The target is the DNA repair protein RecO from Bacteroidota, possibly just one domain of it.

Target sequence: MFSHQPGLVLSPIPTLSHRSSSQRSLYHRNMLKTRGIVFRSVKYGETSVIADIFTEEKGLCSFIGGGVRSAKAKMPYNLFQPMTVVELVAYHREGTGTSRLKELRASEIWTAIPFELTRGAVALFMAEVCRKAIHEEEEHRELFDFILEHLRWLDKTPHPIANLHLHFLLSLTGFLGFPPLPPDDNSEQFFDLKEGTFSPVPAPHAFVMEPEQVQQMLFFMDTPLESAHELPINRPQRKTLLGKLLQYYQLHLPGFREVHTPEILEMVM

Starting nanobody, numbered sequentially: QVQLQESGGGLVQAGGSLRLSCAASGSTSSIRGRTWYRQAPGKQREWVATMFALGGTIYASSVEGRFTLSRDNAKNTVYLQMNSLKPEDTAVYYCNLYYLGVSYWGQGTQVTVSS

Predicted structure:
Amino acid sequence: MFSHQPGLVLSPIPTLSHRSSSQRSLYHRNMLKTRGIVFRSVKYGETSVIADIFTEEKGLCSFIGGGVRSAKAKMPYNLFQPMTVVELVAYHREGTGTSRLKELRASEIWTAIPFELTRGAVALFMAEVCRKAIHEEEEHRELFDFILEHLRWLDKTPHPIANLHLHFLLSLTGFLGFPPLPPDDNSEQFFDLKEGTFSPVPAPHAFVMEPEQVQQMLFFMDTPLESAHELPINRPQRKTLLGKLLQYYQLHLPGFREVHTPEILEMVM
Amino acid sequence: QVQLQESGGGLVQAGGSLRLSCAASGSTSSIRGRTWYRQAPGKQREWVATMFALGGTIYASSVEGRFTLSRDNAKNTVYLQMNSLKPEDTAVYYCNLYYLGVSYWGQGTQVTVSS
């Protein structure tokens, strides 16, 4: 469960100025102060947690939270749940493995994701996709904002959420470097999953979207998040399109492997 | 890089008609989808209708049967024909062009329907 403070407003907090890392005592290590989105956490030893957190300032980083599962924990363990958005302070050195967390607190307070099974399942799907697709430790503010925007909409929208995982998955391809190239005209009714291109005839291999799936994909490509619930796509069509988009990911992302949360989405959607 | 210009708003009596235009300019392809939204004072922005890149259309239930999308590819312009207008259609109407996480918005055009 998230720690929260009603009415807390993000003020312009001055970034702590970088200090020379060559200073002897207090300044022997760099301090990282950033927002982050938890993609995954695992128990480590008896009381610690290792978390993969996608940070606004440094991209994906690995952190250790010491003692967070102990009776005397100072950082709430529930902040390590996937898709929790946090403010963190950590002892951080570039190009090294796991950074030690000093402070952790909620940056967003979710009101529906932790309490509604369907929204929780979509958040877990997003976390699994992000964890398997985003590997680089470098700043990517647009990708951070994109994920945050989808989580905020998922949490607060009064509209049906059945299309949101598809919208997220397709839109994310633009940030991952393999967006579908737009079709040239109406005659290009097939999509080659290997090439990432539309064509007027099906490619001579098994990795093809048929015209019905192409039309559905184009619906998502042309529609902002806030309107995705209006798209005319039914449950069997969503299931088929999801399978094709996951194949697309597997073909274009080295090491992208089987995603397990789609079965959960199918059950609750 | 893409710019959208709405036009065609104005004051009209209930039962009347207006045609809104959304012209796109820039270096991108001429065949793209367009979405109309509207926002009345003190209300949240509301989806109205979408024309997809390949020509399909969908409409909000509050406007279906009264509003019709069309386009002129030579002018890179999408039109919203609004018939049988009601006072509850009064809003600023915005055009949006969206593709894979990138949105372009026009400045909006005011539609006012008097009773």
């Amino acid at each position: 469960m998230f720690s929260h403070q009603p009415g807390l407003v993000l003020s312009p907090i001055p970034t702590l100025s970088h200090r020379s890392s060559s200073q002897r005592s207090l300044y022997h290590r760099n301090m990282l102060k950033t927002r982050g989105i938890v993609f995954r956490s695992v128990k480590y030893g008896e009381t610690s947690v290792i978390a993969d957190i996608f940070t606004e300032e440094k991209g994906l980083c690995s952190f250790i939270g010491g003692g967070v599962r102990s009776a005397k924990a100072k950082m709430p363990y529930n902040l390590f749940q996937p898709m929790t958005v946090v403010e963190l302070v950590a002892y951080h050195r570039e190009g090294t493995g796991t950074s030690r967390l000093k402070e952790l607190r909620a940056s967003e307070i979710w009101t529906a994701i932790p309490f509604e099974l369907t929204r929780g399942a979509v958040a877990l799907f997003m976390a699994e996709v992000c964890r398997k697709a985003i590997h680089e430790e470098e700043e990517h503010r647009e990708l951070f904002d994109f994920i945050l925007e989808h989580l905020r909409w998922l949490d607060k929208t009064p509209h049906p959420i059945a299309n949101l995982h598809l919208h997220f998955l397709l839109s994310l391809t633009g940030f991952l470097g393999f967006p579908p190239l737009p079709p040239d005209d109406n005659s290009e009714q097939f999509f080659d999953l290997k090439e990432g291109t539309f064509s007027p005839v099906p490619a001579p291999h098994a990795f093809v979207m048929e015209p019905e799936q192409v039309q559905q994909m184009l619906f998502f490509m042309d529609t902002p998040l806030e309107s995705a619930h209006e798209l005319p796509i039914n449950r069997p069509q969503r299931k088929t399109l999801l399978g094709k988009l996951l194949q697309y990911y597997q073909l274009h992302l080295p090491g992208f492997r089987e995603v397990h949360t789609p079965e959960i989405l199918e059950m609750v959607m | 890089q893409v710019q959208l210009q709405e036009s065609g708003g104005g004051l009209v009596q209930a039962g009347g008609s207006l045609r809104l235009s959304c012209a796109a300019s820039g270096s991108t392809s001429s065949i793209r989808g367009r979405t109309w939204y509207r926002q009345a004072p003190g209300k949240q922005r509301e989806w109205v209708a979408t024309m997809f890149a390949l020509g399909g259309t969908i409409y909000a239930s509050s406007v279906e049967g009264r509003f019709t999308l069309s386009r002129d590819n030579a002018k890179n312009t999408v039109y919203l024909q609004m018939n049988s207008l009601k006072p509850e259609d009064t809003a600023v109407y915005y055009c949006n062009l969206y593709y894979l996480g990138v949105s372009y918005w026009g400045q909006g055009t005011q539609v006012t329907v008097s009773s």

Nothing here is measured: every structure and every effect on binding is a computed prediction.

## Step 1: Positions 33 and 54

Q: The starting binder has no reliable pose, so its contacts are unknown. Is predicted binding gained or reduced with Gly33Lys in CDR1 and Leu54Ser in CDR2?

A: Reduced. The pose stays uncertain, offering no explanation. The starting design remains the parent sequence, on which the next substitution is made.

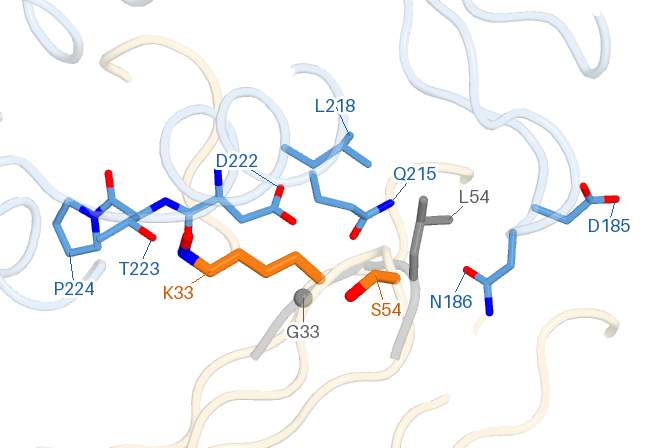
Gly33Lys and Leu54Ser, with old side chains gray, new ones orange, and target residues, including Asn186, Leu218 and Asp222, blue. These views use one predicted model apiece and draw its polar contacts as dashes; the discussion ignores those that don't recur across predictions.

## Step 2: Position 99

Q: Binder Tyr99, in CDR3, has no known partners. Is Tyr99Phe predicted to bind more poorly than the parent sequence?

A: No, about equally. Removing the hydroxyl leaves the pose unresolved, and Tyr99 stays.

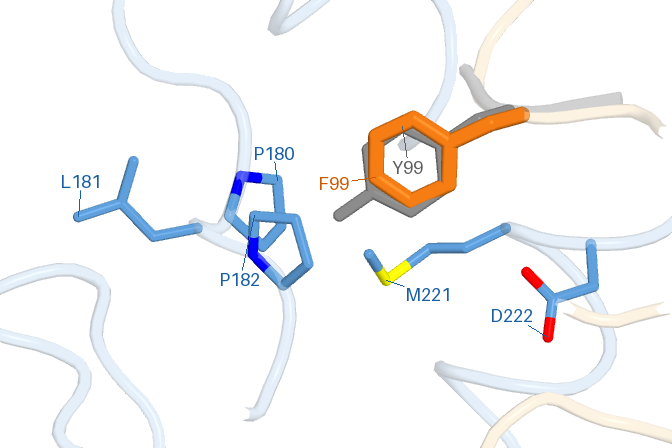
Tyr99Phe with target Pro180, Pro182 and Met221.

## Step 3: Position 52

Q: The contacts of binder Phe52, in CDR2, are also unknown. Does Phe52Lys make a stronger or weaker predicted binder?

A: A weaker one. A flexible, charged chain replaces an aromatic ring, but no trustworthy pose shows why that matters. Phe52 stays.

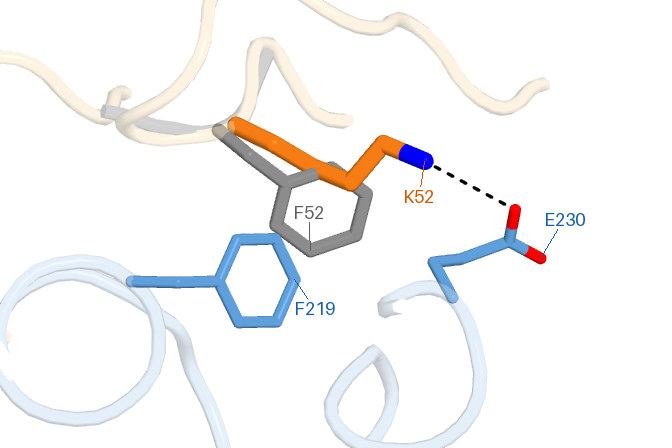
Phe52Lys with target Phe219 and Glu230.

## Step 4: Position 33

Q: Binder Gly33 has no established contacts. Tell me if Gly33Ser compromises predicted binding.

A: It does, so glycine stays. The pose remains unclear, but since even a small side chain hurts, the loop may need glycine's backbone freedom.

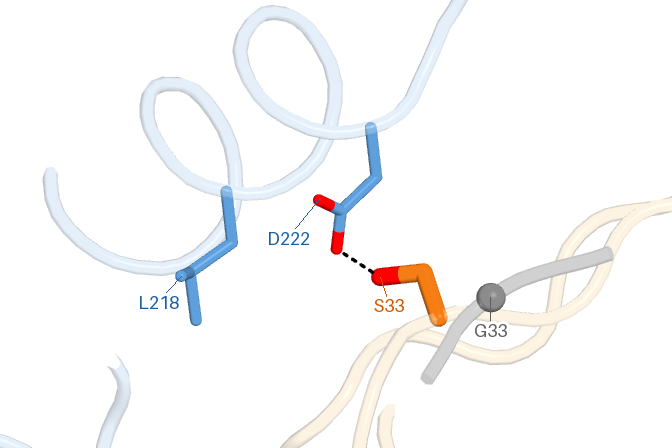
Gly33Ser with target Leu218 and Asp222.

## Step 5: Position 56

Q: Binder Gly56, in CDR2, has no known partners. True or false: with Gly56Val, predicted binding falls below that of the parent sequence.

A: False; it improves, and this becomes the parent sequence. A credible pose appears, with Val56 against target Gln215 and Phe219. Valine probably supplies a compact hydrophobic surface for this helix, which glycine cannot.

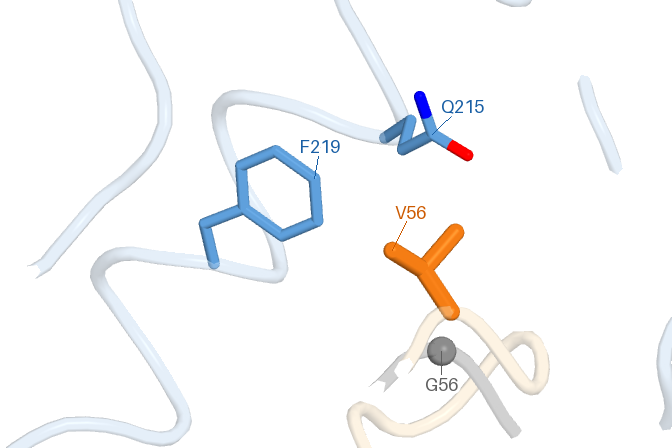
Gly56Val with target Gln215 and Phe219.

## Step 6: Positions 98 and 99

Q: In CDR3, binder Tyr98 lies along target Met221, Asp222, Thr223 and Pro224. Binder Tyr99 touches target Pro182 and Met221 and hydrogen-bonds to the Pro180 backbone. Tyr98Thr with Tyr99Leu: keep or toss?

A: Toss; predicted binding is far worse, and the pose becomes unreliable. Losing two broad rings plausibly removes much of the contact surface, though their separate roles are unresolved.

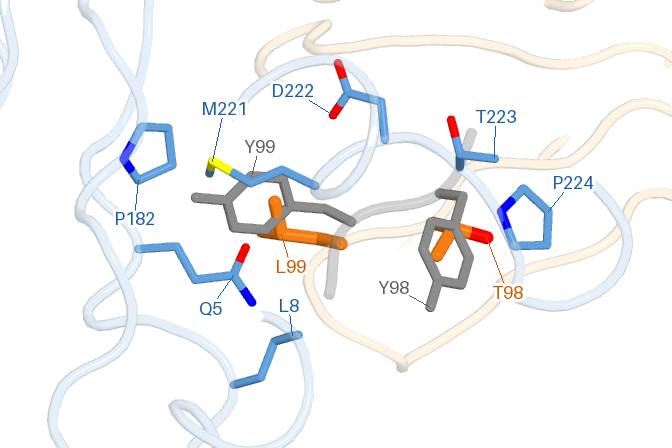
Tyr98Thr and Tyr99Leu with target Pro182, Met221 and Pro224.

## Step 7: Positions 30 and 100

Q: Binder Ser30, in CDR1, makes no consistent contact. Binder Leu100, in CDR3, nestles against target Leu170, Pro179 and Met221, sharing a backbone hydrogen bond with Met221. Is predicted binding gained or reduced with Ser30Phe and Leu100Arg?

A: Greatly reduced, and both are dropped. No dependable pose remains. Arginine's charge would suit that hydrophobic patch poorly, although Phe30 may contribute.

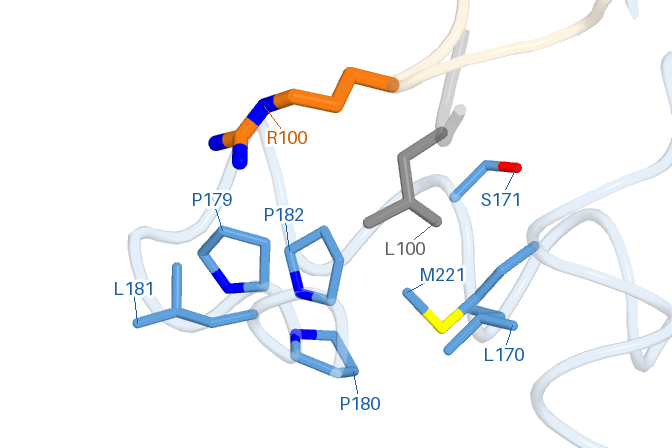
Leu100Arg with target Leu170, Pro179 and Met221.

## Step 8: Positions 33 and 52

Q: Binder Gly33 grazes target Asp222, while binder Phe52 rests on target Phe219 and Leu231. Is the Gly33Tyr, Phe52Val variant a poorer predicted binder than the parent sequence?

A: Yes, and it is discarded. The binder docks differently, with Tyr33 against target Pro182 and Met221, and Val52 against Pro179. Added bulk at 33 or the missing ring at 52 could disfavor the earlier arrangement.

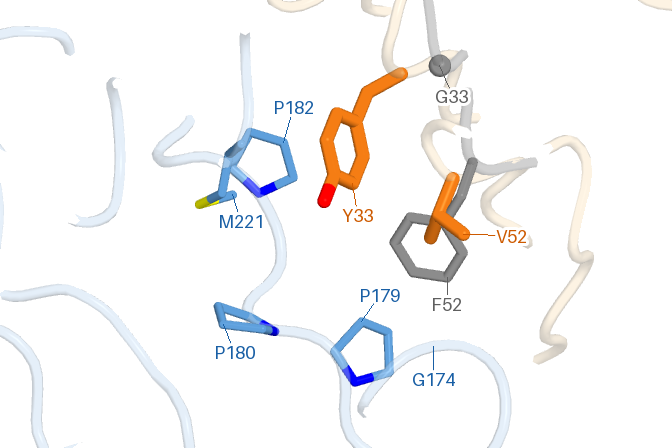
Gly33Tyr and Phe52Val with target Pro179, Pro182 and Met221.

## Step 9: Positions 33 and 98

Q: Binder Gly33 sits by target Asp222, and binder Tyr98 covers target Met221 through Pro224. Do Gly33Glu and Tyr98His make a stronger or weaker predicted binder?

A: A much weaker one, with no settled pose, so neither is kept. Position 33 may tolerate no side chain, least of all an acid beside Asp222, and histidine offers less surface than tyrosine. Either could be responsible.

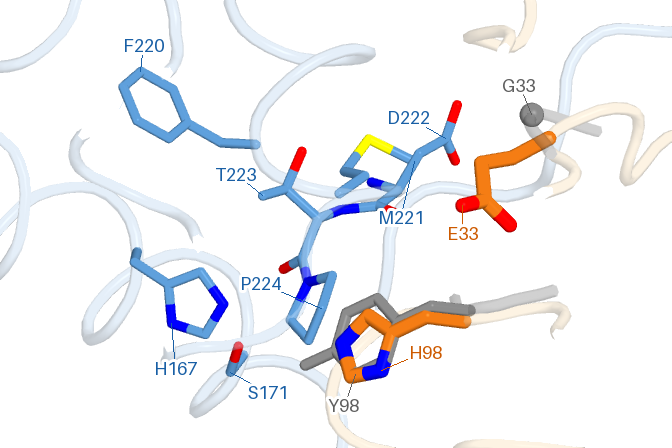
Gly33Glu and Tyr98His with target Met221, Asp222 and Pro224.

## Step 10: Positions 52 and 99

Q: Binder Phe52 contacts target Phe219 and Leu231; binder Tyr99 contacts target Pro182, Met221 and the Pro180 backbone. Tell me if Phe52His with Tyr99Phe compromises predicted binding.

A: It doesn't; it strengthens it greatly, giving a new parent sequence. His52 hydrogen-bonds to target Gln215 and lies against Leu218, Phe219 and Asp222, while Phe99 retains only Met221. Binder Thr35 and Tyr37 now reach target Pro224, Tyr37 also meets Glu226, and Val56 leaves Gln215.

Histidine's flat, polar ring seems suited to this partly polar helix surface. Tyr99Phe alone was neutral, which points toward His52, but that test used the starting design, so the credit remains uncertain.

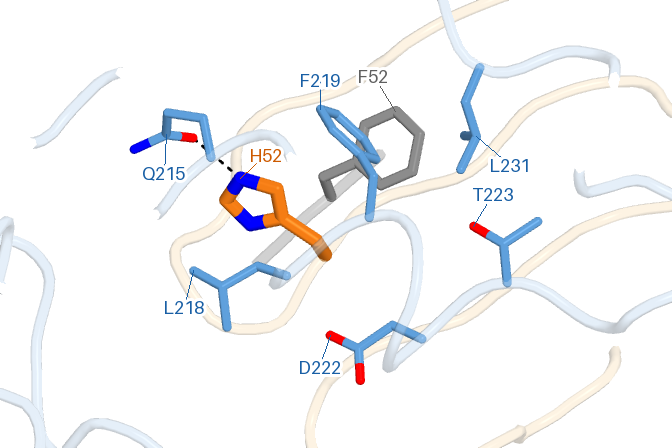
Phe52His with target Gln215, Leu218, Phe219 and Asp222.

## Step 11: Positions 52 and 54

Q: Binder His52 bonds to target Gln215, and binder Leu54 fits against target Pro183, Asn186 and Leu218. True or false: with His52Gln and Leu54Ala, predicted binding falls below that of the parent sequence.

A: True, far below, so both are rejected. The binder shifts: Gln52 only brushes target Gly174, Pro179, Pro180 and Met221, and Ala54 skims Phe146, Ser171 and Phe175. Binder Thr35 loses target Pro224, while Tyr37's contact and Arg45's salt bridge with target Glu226 disappear. Glutamine can hydrogen-bond, so the missing ring or leucine's lost bulk may matter more.

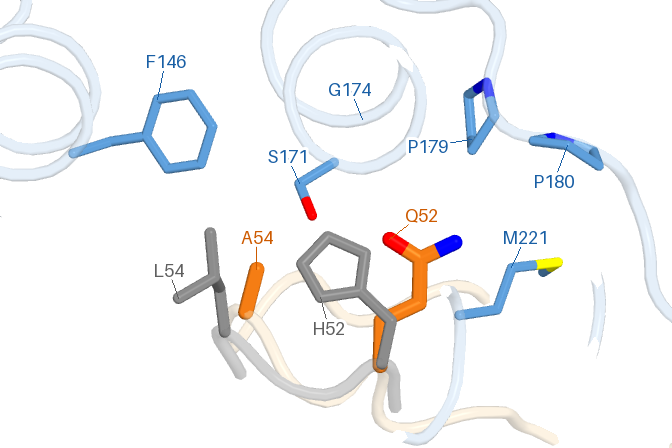
His52Gln and Leu54Ala with target Phe146, Ser171, Pro179 and Met221.

## Step 12: Positions 54 and 99

Q: Binder Leu54 meets target Pro183, Asn186 and Leu218, and binder Phe99 leans on target Met221. Leu54Ile with Phe99Met: keep or toss?

A: Toss; predicted binding worsens sharply and the pose is no longer dependable. Both substitutions preserve hydrophobicity, suggesting that shape matters at one or both positions.

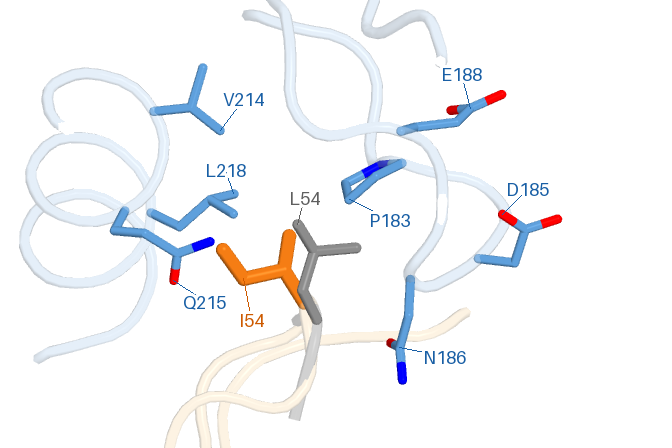
Leu54Ile with target Pro183, Asn186 and Leu218.

## Step 13: Positions 32 and 56

Q: Binder Arg32, in CDR1, hydrogen-bonds to the backbone of target Asp184, and binder Val56 touches target Phe219. Is predicted binding gained or reduced with Arg32Phe and Val56Tyr?

A: Reduced, so neither carries forward. Phe32 meets target Pro182, and Tyr56 spans Gln215 and Phe219. Binder Ser30 gains target Pro182, and Ile31 gains Asp184 and Asp185, but Thr35 loses Pro224 and Tyr37 loses Glu226. The new contacts apparently fail to repay those losses and the missing hydrogen bond.

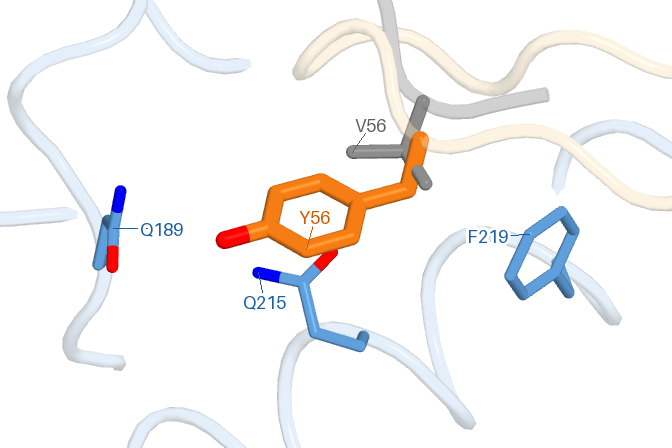
Val56Tyr with target Gln189, Gln215 and Phe219.

## Step 14: Positions 33 and 55

Q: Binder Gly33 lightly touches target Asp222, while binder Gly55, in CDR2, has no steady partner. Is the Gly33Leu, Gly55Tyr variant a poorer predicted binder than the parent sequence?

A: Yes, much poorer, and it is set aside. The pose becomes uncertain. Either glycine may permit a loop shape that bulky residues disrupt.

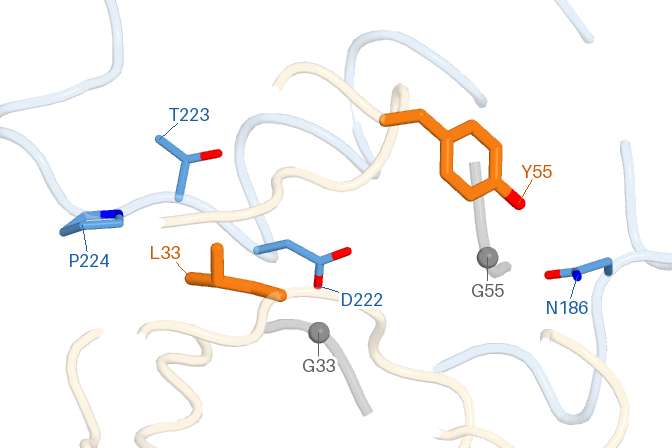
Gly33Leu and Gly55Tyr with target Asn186, Asp222 and Pro224.

## What this target wants

The best design comes from step 10 and carries Phe52His, Gly56Val and Tyr99Phe. Its predicted binding far exceeds the starting design's, with a confidently modelled interface.

Final sequence: QVQLQESGGGLVQAGGSLRLSCAASGSTSSIRGRTWYRQAPGKQREWVATMHALGVTIYASSVEGRFTLSRDNAKNTVYLQMNSLKPEDTAVYYCNLYFLGVSYWGQGTQVTVSS

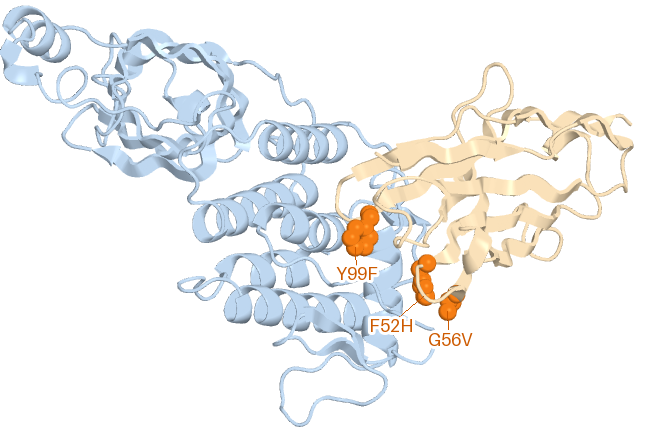
The whole final complex, target pale blue and binder pale orange, with side chains that differ from the start as orange spheres.

The predictions favor a CDR2 that covers the target helix around Leu218 and Phe219: a hydrogen-bonding ring at 52, leucine at 54 and compact, hydrophobic valine at 56, supported by Thr50 and Ile58. In CDR3, they favor aromatic rings at 98 and 99 and leucine at 100, gathered around target Met221, with Tyr98 also hydrogen-bonding to target Ser171.

Polar contacts complete the modelled interface: binder Arg32 with the backbone of target Asp184, and framework Tyr37 and Arg45 with target Ser227 and Glu226, respectively.

The predictions argue against replacing Gly33, since every variant doing so fares worse. They also discourage losing the rings at 52, 98 or 99, reshaping Leu54 or putting charge at 100, though most of that evidence comes from paired substitutions.